# A nanobody against a Runella DUF4382 protein

The target was a DUF4382 domain-containing protein from Runella: MKKKVIYWFLITLLFNSSCHKNEKLDLVALSNQATLLKDGDATVQIFINHRDFFVPGLPFNTQVRVLPQSFKVSLMDSAKSNIEIELIKNNWNKTTPISFTLTNTTLGNPMVDQVIFMAGKLINEASQIGEGYILAEGKIEIKELTKARILIELEGNLTKPGTATIPENYVPIQGAIIIKRPKFTPDSSKDLILSLK

The starting nanobody, numbered sequentially like the target, was: QVQLVESGGGSVQPGESLRLSCQASGRIDDLASMAWYRQAPGKQRELVARIFVNGVINYGDSAWGRFTISRDNTRNTVYLQMTSLNVEDTAVYYCNGRYPGGWGRADDEDYWGRGTQVTVSS

Here is the predicted structure of the unmutated complex.
Amino acid sequence: MKKKVIYWFLITLLFNSSCHKNEKLDLVALSNQATLLKDGDATVQIFINHRDFFVPGLPFNTQVRVLPQSFKVSLMDSAKSNIEIELIKNNWNKTTPISFTLTNTTLGNPMVDQVIFMAGKLINEASQIGEGYILAEGKIEIKELTKARILIELEGNLTKPGTATIPENYVPIQGAIIIKRPKFTPDSSKDLILSLK
Amino acid sequence: QVQLVESGGGSVQPGESLRLSCQASGRIDDLASMAWYRQAPGKQRELVARIFVNGVINYGDSAWGRFTISRDNTRNTVYLQMTSLNVEDTAVYYCNGRYPGGWGRADDEDYWGRGTQVTVSS
Repeated sequence: MKKKVIYWFLITLLFNSSCHKNEKLDLVALSNQATLLKDGDATVQIFINHRDFFVPGLPFNTQVRVLPQSFKVSLMDSAKSNIEIELIKNNWNKTTPISFTLTNTTLGNPMVDQVIFMAGKLINEASQIGEGYILAEGKIEIKELTKARILIELEGNLTKPGTATIPENYVPIQGAIIIKRPKFTPDSSKDLILSLK
Repeated sequence: QVQLVESGGGSVQPGESLRLSCQASGRIDDLASMAWYRQAPGKQRELVARIFVNGVINYGDSAWGRFTISRDNTRNTVYLQMTSLNVEDTAVYYCNGRYPGGWGRADDEDYWGRGTQVTVSS
């Protein structure tokens, strides 16, 4: 009885440990999901305030624009969730790691790199009530940039319209986006696209 | 629904300055961004400057280094300070407010003012 009770308790603890209360990025699972996508679609894992923000497993369609001075991607799923990323930096793809940081010292200064991240989802379709956020501070990295895929990782703090100047209302974000065989917009730089592996 | 009214347009000589104002009927910090666009006759409308609610600013190529966008949330007003004006800056300037999809609707909503004329001539 004593050994069986201890063994059962250990099994229960191991099972409960595999079901963590705070979710974390699982890039292996995200990469596996990305292999099943249509070309030009993305898989997304984004935690806002430590919780999954989007419908799990629902792919996003994408539009990607690459220019010598900027990187932009727009993502939308069939539940009318959206993600908008715009990164402005001259020769952004010439240095490694490809990283963009938003801080108080960069805010409102047109002579430095610009970082836009917005995310939103529809909470109630009948009432058209949504939930939207914009990045207030943080970092976005392009971890992979090839013709086969794009991997973006981000972390930071978000705010909402109406409270954007109130730091006490900031909520944390952590996430990753994998785009399978990105489709580039017609105004993208052909030279830049050709240079991708 | 937000109504936008521009003011401050007029005629100036090259090298002079103008300040445009856009008064909103509601709280501008409820919008994701406010922007100035312009349209010259026979041309497509182009972005001049955008200020996001978090304070991030994007300038269009034509405005970089010469124009400054700013906002005053207590007056619900957005400004465009234009310096070193040239004849190519002649256009109707429009105020824009954007409420992106998912923040209260499924689709993006743009609010536009009626525009204010800026004319730069020697």

All structures and binding effects here are computed estimates that would need testing in the laboratory.

## CDR1 and its surroundings

The first candidate changed L to A at position 31 and R to H at position 105, and was strongly disfavored by the calculation. The binder's L31 had only grazed target P161, and R105 had brushed target L122 and Q128. Such light contacts did not explain the result, and the variant could not be placed reliably.

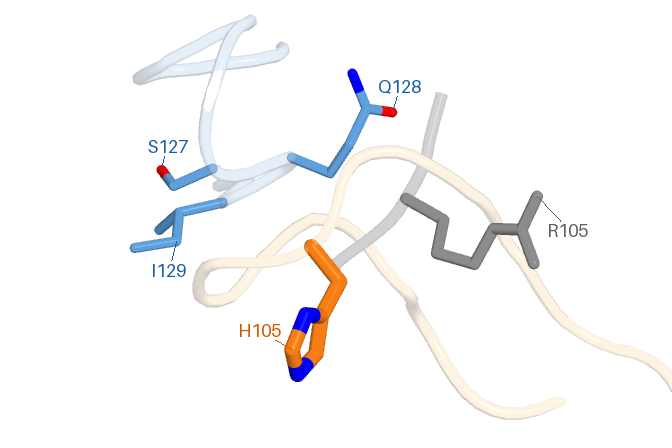
R to H at position 105, overlaid on the earlier pose, with the old side chain gray, the new one orange and target S127, Q128 and I129 blue. The close-ups each come from a single predicted structure, whose polar contacts are dashed; the text counts only contacts that most of the models share.

With D to G at position 29 and D to F at position 30, predicted affinity decreased. The binder's D29 had rested against target G162, sharing a backbone hydrogen bond, while D30 lay loosely beside P161 and G162. No dependable pose emerged. A more flexible glycine or a bulky ring may have unsettled the loop.

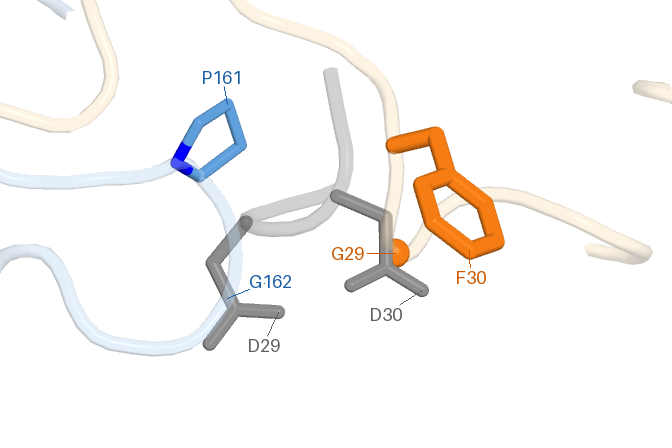
D to G at position 29 and D to F at position 30, overlaid on the earlier pose near target P161 and G162.

A to V at position 32 was predicted to diminish binding. The alanine had just reached target M118, and with valine the pose became uncertain. Perhaps there was little room for a branched side chain.

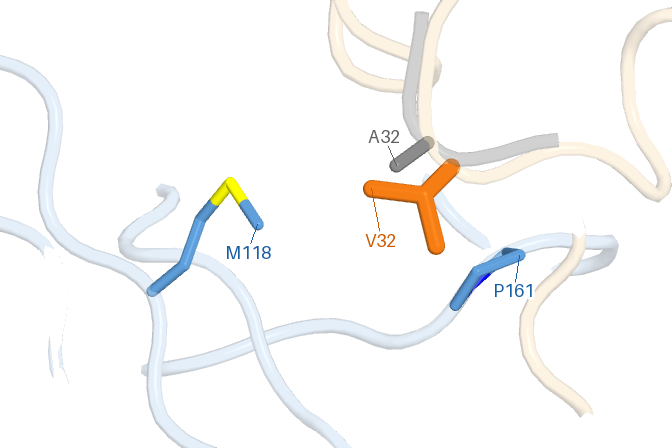
A to V at position 32, near target M118 and P161.

## CDR2 and the hydrophobic strands

A candidate pairing D to H at position 29 with V to L at position 56 was predicted to bind much more weakly. Besides altering the residue beside target G162, it lengthened one that had nestled against target L102 and I116. Leucine kept the hydrophobic character but may have had the wrong shape; without a reliable pose, neither mutation could be singled out.

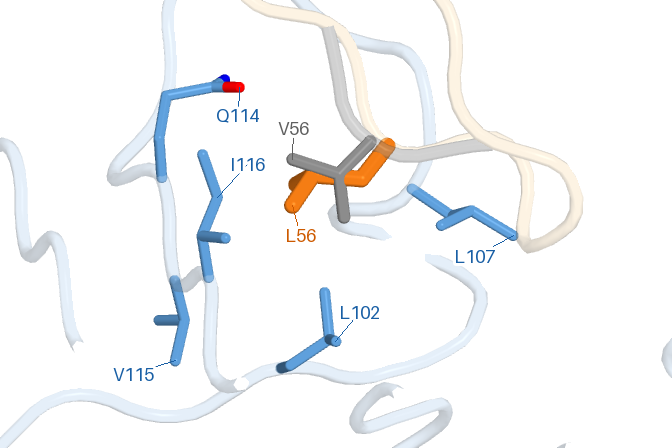
V to L at position 56, among target L102, Q114 and I116.

The calculation disfavored F to V at position 52. The ring had covered target I116, M118 and I134, and the variant found no convincing placement. Valine was probably too short to span that hydrophobic patch.

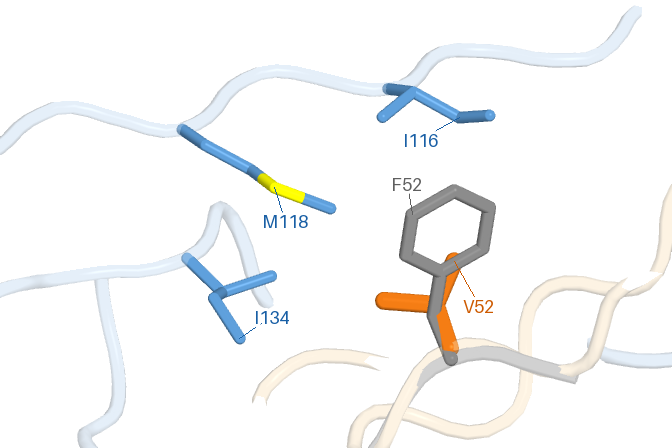
F to V at position 52, beside target I116, M118 and I134.

N to S at position 54, together with I to V at position 57, decreased predicted affinity. The binder's N54 had leaned on target I134 and hydrogen-bonded to the backbone of L135, while I57 touched target G108. Shorter side chains might have fallen short of those partners, though the new pose was too uncertain to tell.

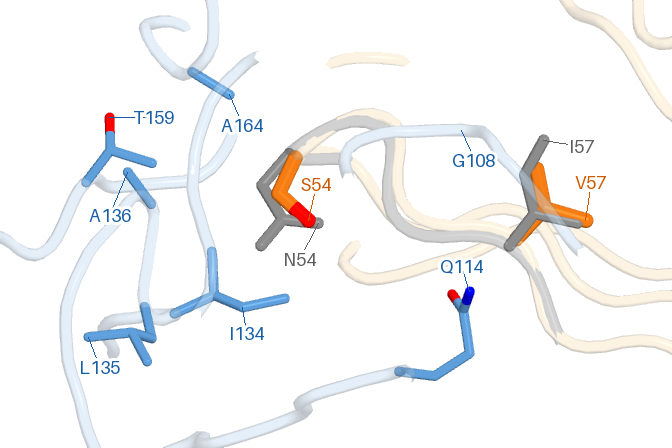
N to S at position 54 and I to V at position 57, overlaid on the earlier pose near target G108, I134 and L135.

F to Y at position 52 was predicted to boost binding greatly, and this candidate became the incumbent. Tyrosine stayed against target I116 and I134 but lost M118, and the binder's R98 gained a salt bridge with target E84. The ring presumably preserved hydrophobic coverage while offering a hydroxyl to nearby target E86, although that hydrogen bond appeared only in later models.

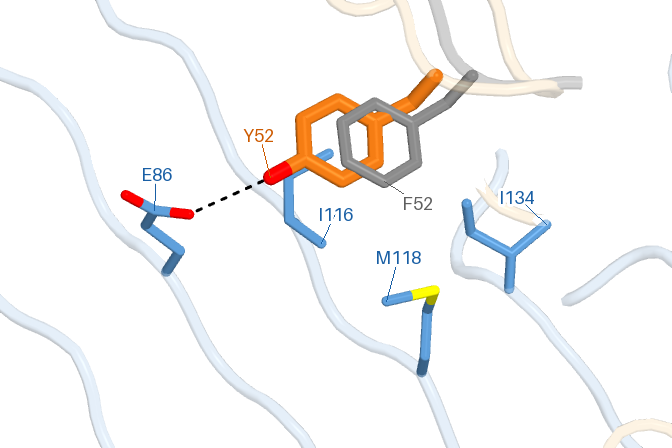
F to Y at position 52, with target E86, I116, M118 and I134.

## CDR3 and CDR2 across the strands

The next candidate, P to F at position 100 with A to P at position 106, was favored by the calculation, and both mutations were kept. The old proline had scarcely reached target M118, whereas F100 spread across N82, I83, E84, M118 and A119. Position 106 kept target Q128 but released L122. The binder also gained hydrogen bonds from W103 to the target's A119 backbone and from D108 to target N82, although R98 now sat near the like-charged target K72. Filling space with a ring was a plausible benefit, but the mutations were not separated.

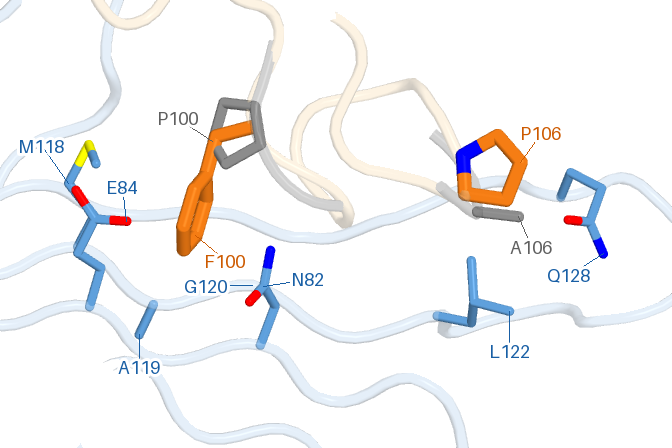
P to F at position 100 and A to P at position 106, with target N82, E84, M118 and Q128.

Combining V to L at position 56 with F to N at position 100 was predicted to diminish binding sharply. The valine had lain against target Q114 and I116, and the small, polar asparagine replaced the broad ring over target M118 and A119. No trustworthy pose remained to show which mattered more.

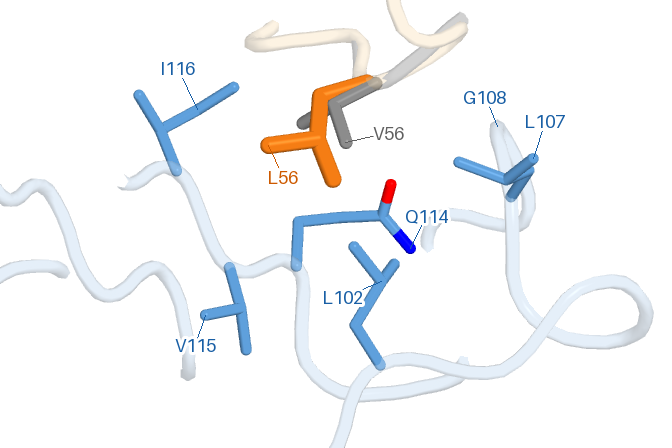
V to L at position 56, overlaid on the earlier pose near target L102, Q114 and I116.

Predicted affinity fell steeply with Y to K at position 52 and N to D at position 54. In the incumbent, Y52 hydrogen-bonded to target E86 and touched I116, while N54 bonded to the target's L135 backbone. The variant's placement was unresolved. Lysine might complement E86 but lacks a flat ring, and aspartate cannot donate a hydrogen bond as asparagine can.

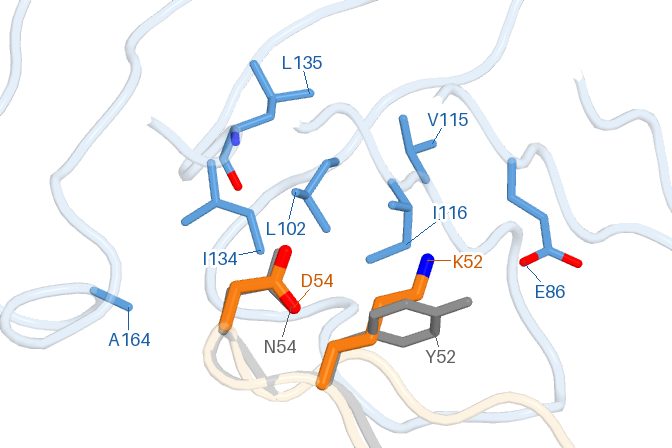
Y to K at position 52 and N to D at position 54, overlaid on the earlier pose near target E86, I116 and L135.

On its own, F to N at position 100 was strongly disfavored by the calculation. Asparagine merely brushed target N82, and the binder shifted, losing the contacts of A32 with target M118, Y52 with E86, and R98 with E84. The ring therefore seemed to seat the surrounding interface too.

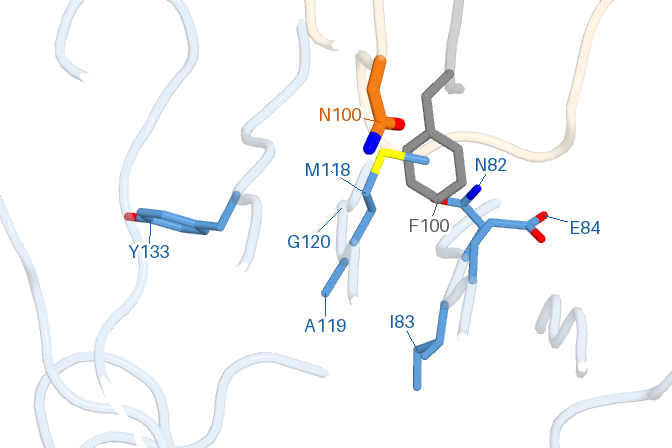
F to N at position 100, with target N82, E84, M118 and A119.

## The tip of CDR3 and its flanks

A candidate carrying G to Y at position 101 and W to M at position 103 was predicted to bind far more weakly. Y101 touched target K80 but gave up glycine's backbone hydrogen bond to N82. M103 kept tryptophan's packing partners, yet lost its hydrogen bond to the target's A119 backbone. The salt bridge between binder D107 and target K80 also vanished, suggesting a disturbed loop.

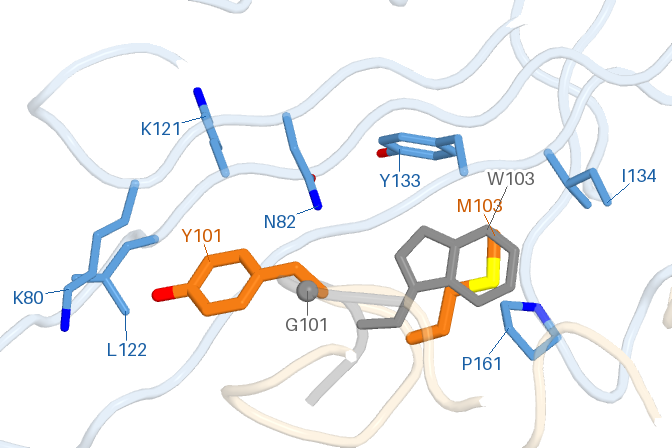
G to Y at position 101 and W to M at position 103, with target K80, N82, Y133 and P161.

N to S at position 58 with G to L at position 101 also brought a large decrease in predicted affinity. S58 traded packing against target I88 for a hydrogen bond to E86. L101 touched target K80, N82 and L122, but the backbone bond to N82 disappeared, as did the links from binder W103 to A119 and D107 to K80. Added bulk may have cost the loop its polar contacts.

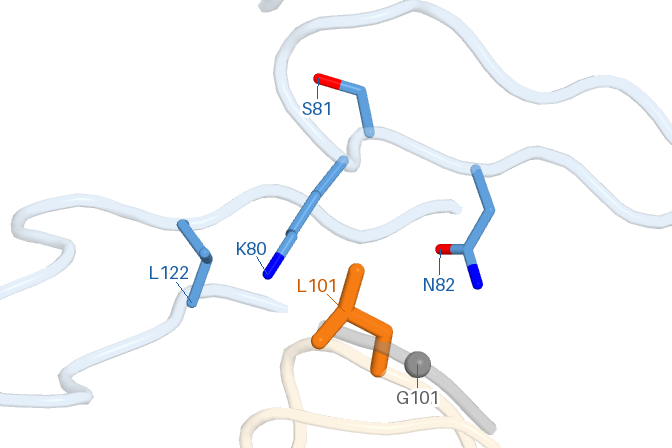
G to L at position 101, beside target K80, N82 and L122.

With I to T at position 57 and R to Y at position 98, the design was predicted to bind more tightly and became the incumbent. T57 left target G108 and formed a hydrogen bond through its backbone to Q114. Y98 replaced the salt bridge to target E84 with a hydrogen bond, removing a positive charge near K72. The binder's G102 switched its backbone partner from target E131 to K121. Relief of repulsion may have helped, but neither mutation was tested alone.

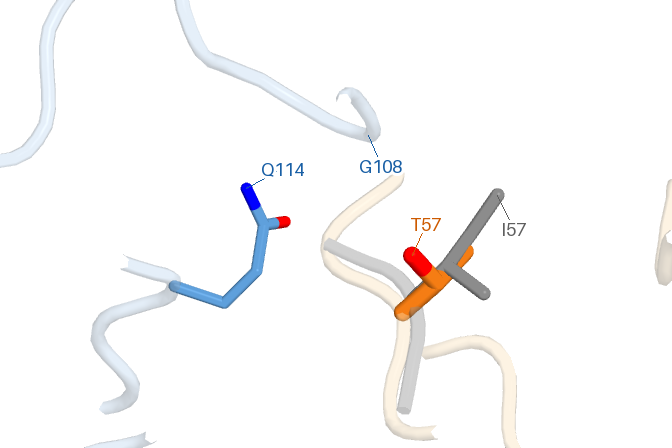
I to T at position 57, near target G108 and Q114.

The calculation heavily disfavored F to M at position 100 combined with G to H at position 101. Methionine kept target M118 and A119 but no longer covered N82 through E84, and histidine lost the backbone bond to N82. In CDR2, T57 also lost target Q114 and Y59 lost P110, so the disturbance appeared to spread beyond the mutated loop.

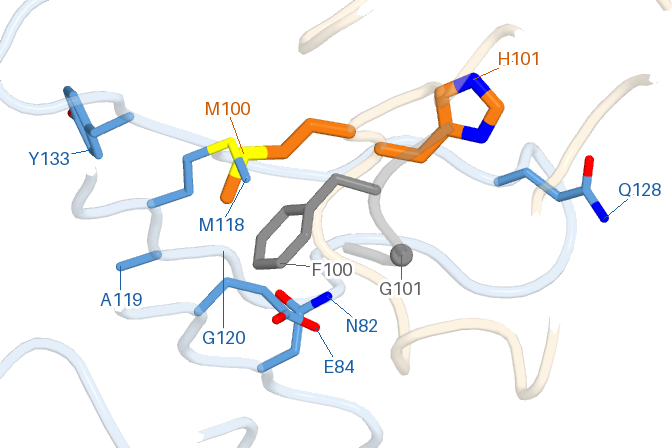
F to M at position 100 and G to H at position 101, with target N82, E84, M118 and Q128.

W to M at position 103, now alone, was predicted to diminish binding greatly. Methionine still lay against target M118, G132, I134 and P161, but had no ring NH to offer the A119 backbone. The backbone bonds of binder T57, G101 and G102 were lost too. Hydrophobic contact alone was apparently insufficient here.

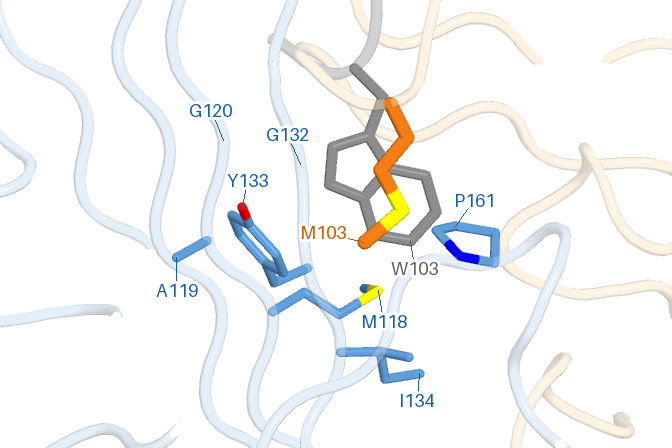
W to M at position 103, among target M118, A119, I134 and P161.

For G to Q at position 102, predicted affinity decreased sharply. Glutamine bonded to the target's K80 backbone and touched G120, K121 and L122. However, glycine's backbone pairing with K121 was gone, along with the links from binder W103 to A119 and D107 to K80. The loop probably needed glycine's compactness or flexibility to lie close.

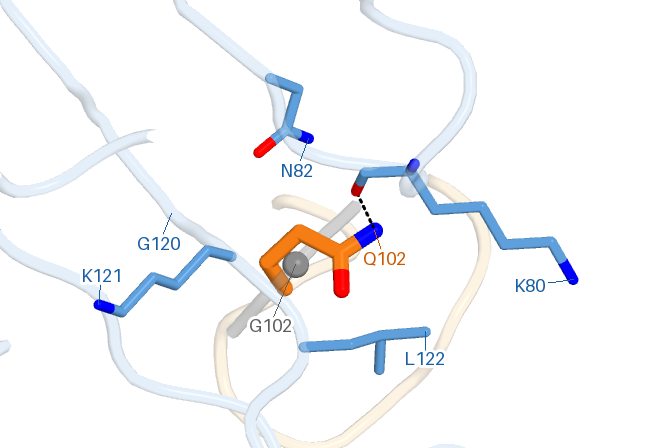
G to Q at position 102, with target K80, G120, K121 and L122.

## The interface as a whole

The best design carried Y52, T57, Y98, F100 and P106. It had a confidently modelled interface and was predicted to bind far more tightly than the starting nanobody.

Its sequence was: QVQLVESGGGSVQPGESLRLSCQASGRIDDLASMAWYRQAPGKQRELVARIYVNGVTNYGDSAWGRFTISRDNTRNTVYLQMTSLNVEDTAVYYCNGYYFGGWGRPDDEDYWGRGTQVTVSS

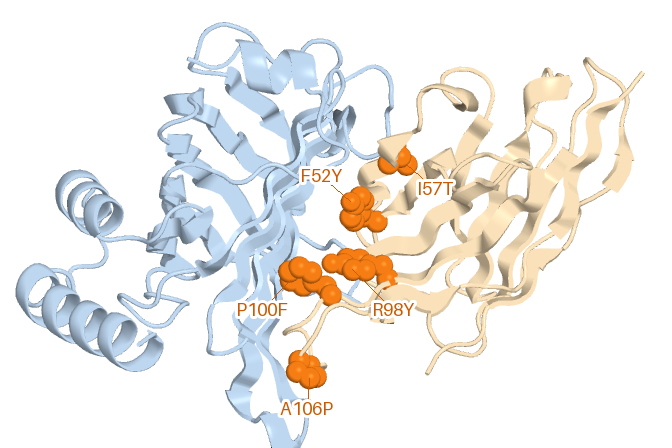
The final complex, with the target pale blue, the binder pale orange and side chains differing from the start as orange spheres.

The predictions favored aromatic side chains around the target's hydrophobic I116, M118 and I134. Single mutations gave the clearest support: binder Y52, with its hydroxyl reaching target E86; F100, spanning target N82 to E84 and M118; and W103, combining packing with a hydrogen bond to the target's A119 backbone. They also favored keeping A32 small and position 102 a glycine.

Paired mutations gave more tentative support to binder G101 for backbone bonding, N54 beside target L135, V56 against I116, T57 by Q114 and a neutral Y98 at E84. The salt bridge from binder D107 to target K80 was often lost in disfavored candidates. Overall, the calculations argued against replacing the rings with nonaromatic residues, or adding side chains at the CDR3 glycines, where new contacts came at the expense of backbone hydrogen bonds.